Student: The target is a bacterial DUF1801 domain-containing protein: MAMKKSVESVSDYISAAPAWARPILRELRRVIRTAAPKAKESISYQMPYYALDGRVAYFGAYQAHCSFHWISSEDKREFSNVLAKARVVGSTLQIPKGEKVPTTLIRRIVQAHVRRNLAKKKK

The starting minibinder is: MTVEEIEDANLTPEELGEAVVEYLEENGMSEKEARRLVRRFKKMPIEDFFSELRKLEEYFEAQ

This is the structural model for those sequences.
Amino acid sequence: MAMKKSVESVSDYISAAPAWARPILRELRRVIRTAAPKAKESISYQMPYYALDGRVAYFGAYQAHCSFHWISSEDKREFSNVLAKARVVGSTLQIPKGEKVPTTLIRRIVQAHVRRNLAKKKK
Amino acid sequence: MTVEEIEDANLTPEELGEAVVEYLEENGMSEKEARRLVRRFKKMPIEDFFSELRKLEEYFEAQ
């Protein structure tokens, strides 16, 4: 379920989410903030959004899954073995209701995004 | 740009909106219509935004 109304903070987004999604969303937030502590947290496109010298991540909740966005072409090459076992639809990693957050994978992806953003900035 | 290229680019939220306006114009939409559509897209979650945009891409390719 997408949010029906604009929210101003990630905390408010998580509080308004379905009860089943809240632990998943809290874990996603924790992993991203730990992996990218300098990233700016905001709401963009009605979703939690993280930026640091460029795009780092979005996440959100739908009716039957939570989403972690963005799985880039570079991510698919770098993490191919692990992503082959994950539920990836387009550029979205889906975490179905009742399933565990793939915390190690998400941390590695977020760290890769931060690394690539920094490398692009120095050029 | 294709929709896949836009999706894969490291675009800020504002840059994404502008890239999609340009994409829609390249496919024959007026600037006024394109900006109106992108304003609606900005009110939906990013996953839904790209789902709708890919449907439009399929439509444009079938013309």

Tutor: Every structure and binding effect we discuss is a computed prediction, not a measurement.

Student: What happens with asparagine in place of the binder's Glu47, in helix 4?

Tutor: It is predicted to be tolerated, with little change. Glutamate lies against target Tyr62 and hydrogen-bonds to Ser67. The shorter asparagine bonds to Tyr62 instead and also touches His69, apparently an even trade. The starting design remains the incumbent, our best so far.

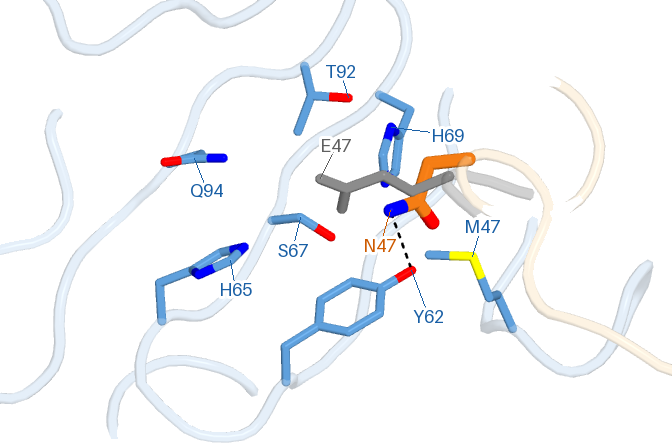
Asparagine in place of Glu47 near target Tyr62, Ser67 and His69, with the old side chain gray, the new orange and target residues blue. The close-ups each come from a single predicted structure, whose polar contacts are dashed; the text counts only contacts that most of the models share.

Student: And alanine in place of loop residue Asn10, with tyrosine in place of Arg54 in helix 4?

Tutor: The pair is predicted to improve binding and becomes the incumbent. Asn10 hydrogen-bonds to target Asn117 and the backbone of Arg55, whereas alanine simply rests against Arg55. Binder position 54 makes no lasting contact either way. Binder Ile46 also gains a backbone bond to target Tyr45, so the small alanine may let the binder settle closer, though neither mutation is isolated here.

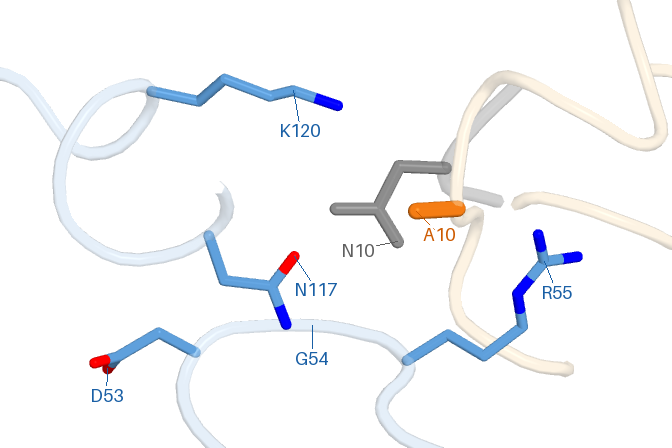
Alanine in place of Asn10, near target Arg55 and Asn117.

Student: What about tyrosine in place of Leu16 in helix 2, and glutamine in place of Glu47?

Tutor: They are predicted to be severely damaging, and the incumbent stays. Leu16 sits against target Tyr45, and Glu47 now bonds to target Ser67 and His69. The candidate has no reliable placement, so I can only suggest that the larger ring crowds Tyr45 or that the lost charge matters.

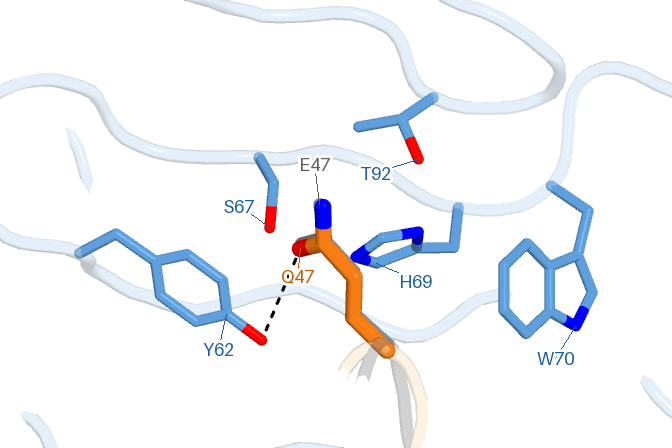
Glutamine in place of Glu47, near target Tyr62, Ser67 and His69.

Student: Suppose we put threonine in place of Ala10 and, in helix 4, proline in place of Ile46 and isoleucine in place of Asp48?

Tutor: That is predicted to impair binding greatly, so we drop it. No dependable arrangement emerges. Ala10 touches target Arg55, Asp48 grazes Tyr62, and Ile46 nestles among target Tyr45, Met47, Tyr58 and Trp70. Proline lacks isoleucine's reach and a backbone NH, making it a plausible but unproven culprit.

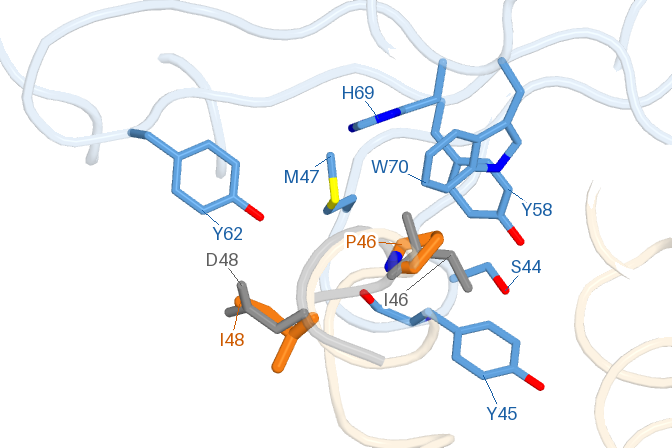
Proline in place of Ile46 and isoleucine in place of Asp48, overlaid on the incumbent's pose near target Tyr45, Met47 and Trp70.

Student: How about two loop mutations, serine in place of Thr12 and glycine in place of Met44?

Tutor: These are predicted to be very damaging and are discarded. Both positions only brush the target, before and after, but binder Pro13 loses its hold on target Tyr45, and Asp8 leaves target Ser72. Glycine may loosen its loop, though the contacts explain little of so large a drop.

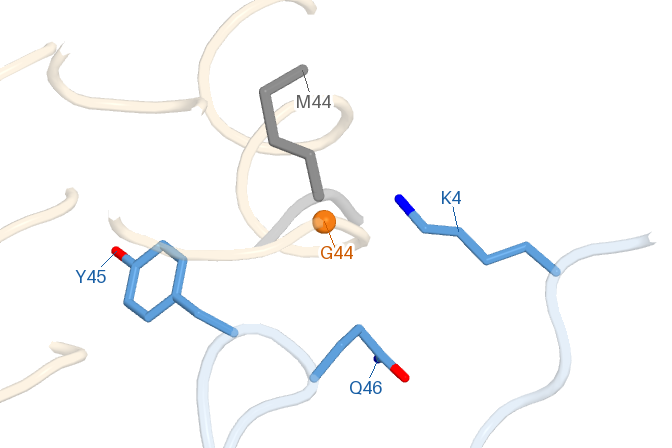
Glycine in place of Met44, near target Tyr45 and Gln46.

Student: And asparagine in place of Glu7, in helix 1?

Tutor: Here it is predicted to impair binding sharply, and Glu7 stays. Glutamate lies on target Trp70, bonding to Ser91 and, through its backbone, to Arg55. With the shorter, neutral asparagine the binder's position becomes uncertain, perhaps because this incumbent relies on the Ser91 link.

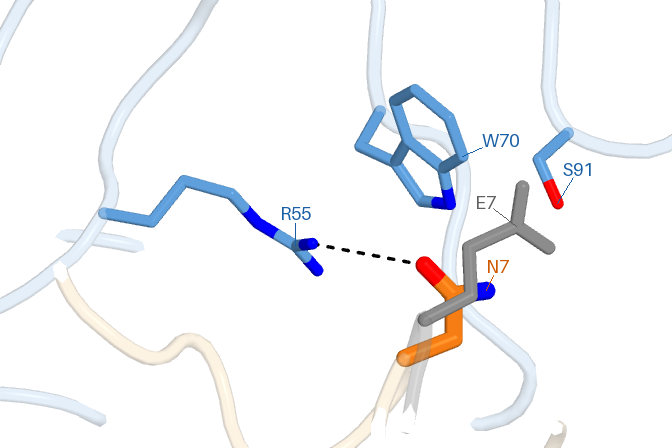
Asparagine in place of Glu7, near target Arg55, Trp70 and Ser91.

Student: What does methionine in place of Phe49, in helix 4, do?

Tutor: It is predicted to be advantageous, giving a new incumbent. Both side chains press on target Tyr45, but flexible methionine may fit around that ring more easily. Binder Glu47 gains a hydrogen bond to target Tyr62, while Pro13 lets go of Tyr45, so that contact seems dispensable.

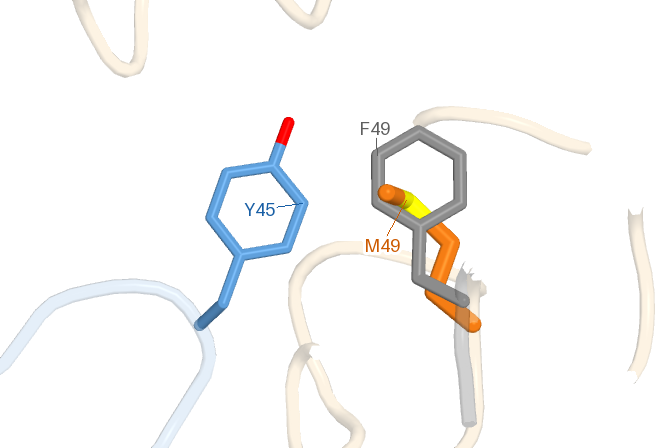
Methionine in place of Phe49, beside target Tyr45.

Student: What about glutamine in place of Gly17 in helix 2, aspartate in place of Glu47, and threonine in place of Asp48?

Tutor: Together they are predicted to improve binding, and all are kept. Aspartate gives up bonds to target Ser67 and His69, keeps the one to Tyr62, and adds contact with Trp70. Position 17 still only skims target Tyr45, and position 48 loses its faint touch on Tyr62. Binder Ala9 and Ala10 gain backbone bonds to target Lys120 and Arg55, respectively, suggesting a closer overall fit.

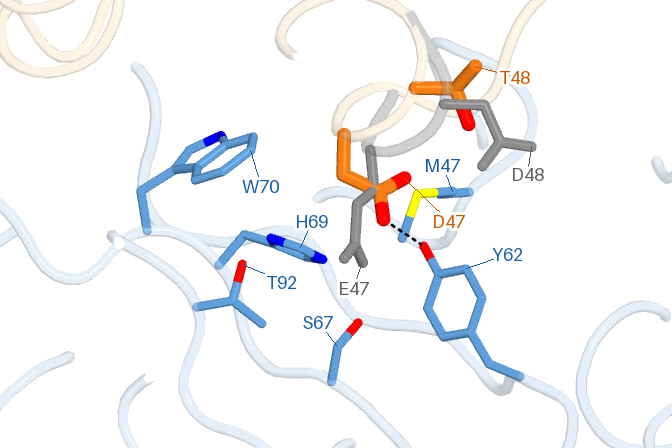
Aspartate in place of Glu47 and threonine in place of Asp48, near target Tyr62, His69 and Trp70.

Student: And glycine in place of loop residue Pro45, serine in place of Asp47, and methionine in place of Phe50 in helix 4?

Tutor: This candidate is predicted to be highly damaging and is set aside. Pro45 covers target Met47, while Asp47 and Phe50 both meet target Trp70. No trustworthy complex results, possibly because loop rigidity, a charge and an aromatic ring all disappear at once.

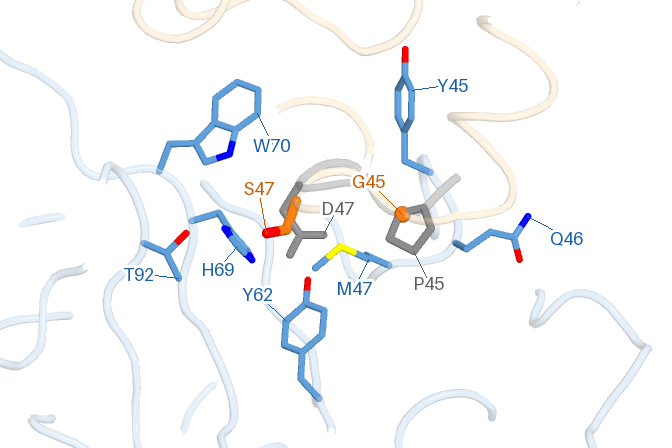
Serine in place of Asp47 and glycine in place of Pro45, near target Met47, Tyr62 and Trp70.

Student: What of isoleucine in place of Pro45, with aspartate in place of Phe50?

Tutor: The pair is predicted to impair binding heavily, leaving the incumbent unchanged. The docking is again uncertain. A carboxylate is a poor substitute for a ring against target Trp70, but losing proline beside target Met47 could matter as much.

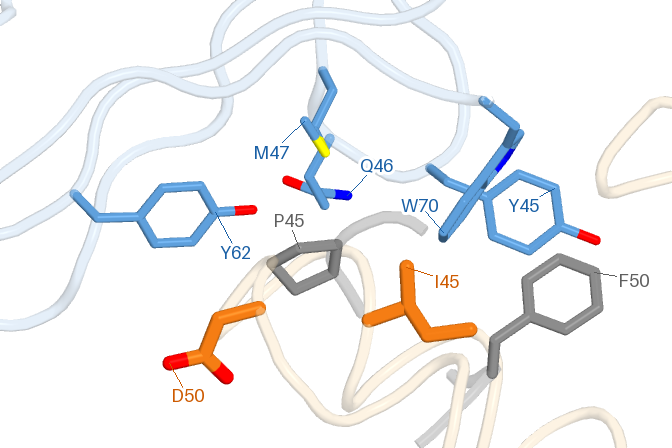
Aspartate in place of Phe50 and isoleucine in place of Pro45, overlaid on the incumbent's pose near target Met47 and Trp70.

Student: How does asparagine in place of Glu7 fare alongside leucine in place of Met44?

Tutor: This combination is predicted to be advantageous and takes over as incumbent. Asn7 loses the bond to target Ser91 but retains the Trp70 contact and backbone bond to Arg55, and its side chain now bonds to Arg55 too. Leucine, like methionine, hardly meets target Tyr45 and Gln46. Given asparagine's earlier result, its effect seems to depend on Leu44 or the mutations adopted since.

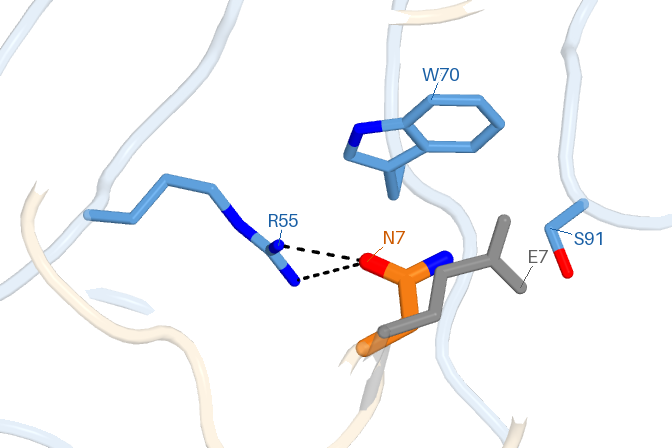
Asparagine in place of Glu7, near target Arg55, Trp70 and Ser91.

Student: And tryptophan in place of Asp8 in helix 1, with lysine in place of Leu44?

Tutor: They are predicted to be strongly damaging, so neither is kept. Asp8 hydrogen-bonds to the side chain and backbone of target Ser73, which bulky tryptophan is unlikely to reproduce. Lysine adds charge at the interface's edge. With no credible placement, their shares are unclear.

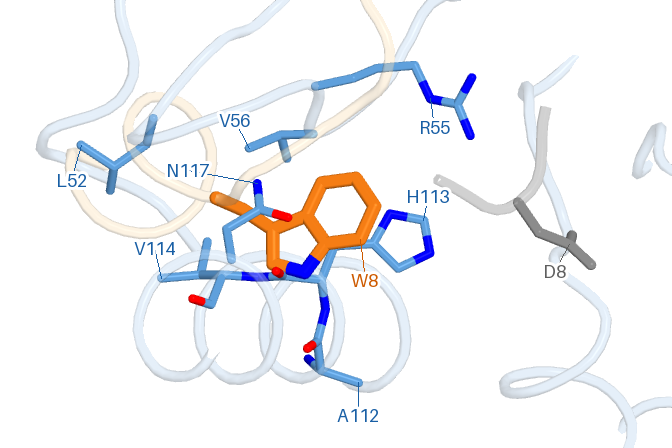
Tryptophan in place of Asp8, overlaid on the incumbent's pose, with target Arg55, His113 and Asn117.

Student: What if asparagine goes back in place of Ala10?

Tutor: It is predicted to impair binding, and alanine stays. Asparagine bonds to target Arg55 and Asn117, but alanine's backbone pairing with Arg55 is lost. Binder Asn7 shifts from Arg55 toward Trp70 and Ser91, and Ile46 loses its backbone bond to target Tyr45. Side-chain bonds here seem to cost close backbone contact.

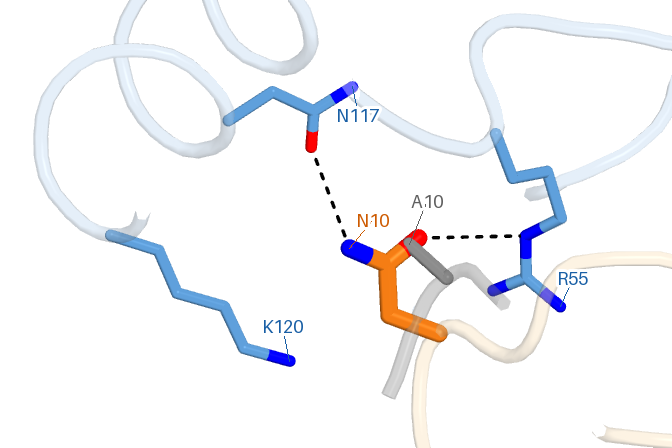
Asparagine in place of Ala10, near target Arg55 and Asn117.

Student: What about leucine in place of Lys42, in helix 3?

Tutor: Leucine is predicted to impair binding drastically and is rejected. Lys42 lies against target Tyr45, and without it no convincing complex forms. A long chain with a positive tip may suit that aromatic ring better than a branched hydrocarbon.

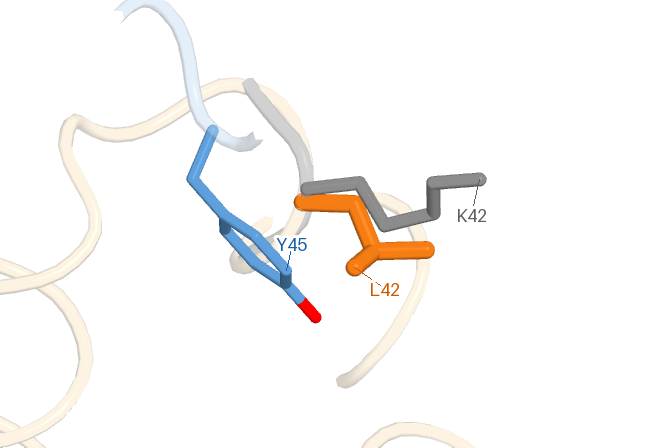
Leucine in place of Lys42, overlaid on the incumbent's pose beside target Tyr45.

Student: And tryptophan in place of Pro13, in helix 2?

Tutor: This is predicted to be very damaging, so proline remains. Pro13 tucks against target Tyr49, whereas the candidate's orientation is unresolved. Tryptophan may be too large, and proline may also help start the helix.

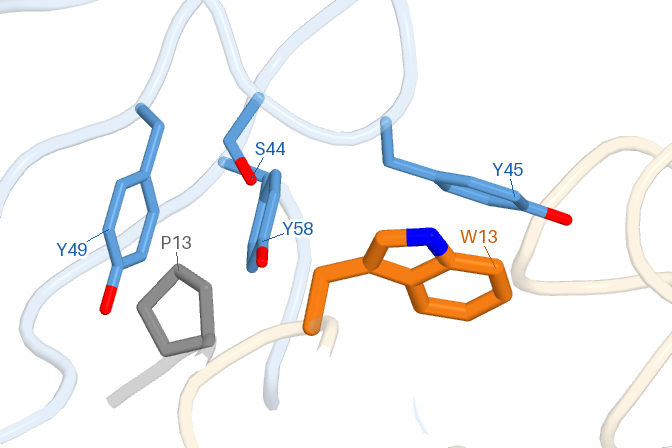
Tryptophan in place of Pro13, near target Tyr45 and Tyr49.

Student: What happens with glutamate in place of Asp47?

Tutor: The longer acid is predicted to impair binding, and aspartate is retained. Glutamate reaches target Thr92 and still touches His69, but leaves Tyr62 and Trp70. Binder Ala10 also parts from target Arg55. With the charge unchanged, length probably makes the difference.

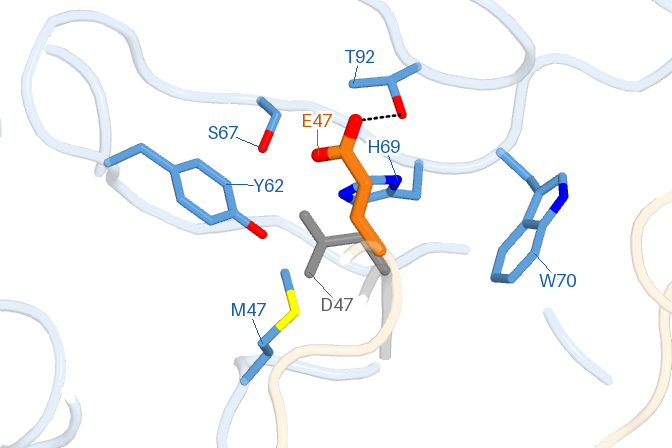
Glutamate in place of Asp47, near target Tyr62, His69, Trp70 and Thr92.

Student: Which design comes out best?

Tutor: The incumbent that gained Asn7 and Leu44, which is predicted to bind far better than the start. It also carries Ala10, Gln17, Asp47, Thr48, Met49 and Tyr54: MTVEEINDAALTPEELQEAVVEYLEENGMSEKEARRLVRRFKKLPIDTMFSELYKLEEYFEAQ

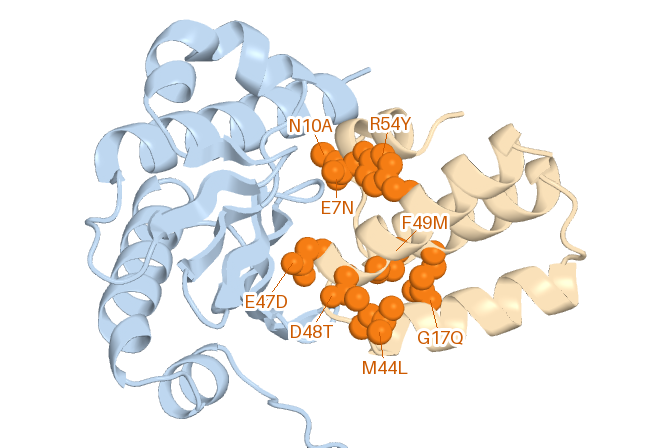
The final complex, with the target pale blue, the binder pale orange and side chains that differ from the start as orange spheres.

Student: So what does this target want from a binder?

Tutor: The predictions favor covering its exposed aromatics. Binder Leu16, Lys42, Ile46 and Met49 surround target Tyr45, while Ile46 and Phe50 meet target Trp70. Single mutations support lysine at binder position 42, methionine at 49 and compact proline at 13, against target Tyr49. The case for Leu16, Pro45, Ile46 and Phe50 rests on contacts and combined mutations.

At the polar sites, they favor short binder side chains: alanine at 10 beside target Arg55, aspartate at 47 beside Tyr62, and probably aspartate at 8 beside Ser73. Asparagine at 7 suits only some backgrounds. They argue against bulk at 13, leucine at 42, and lengthening 10 or 47 for a hydrogen bond at the expense of a close fit.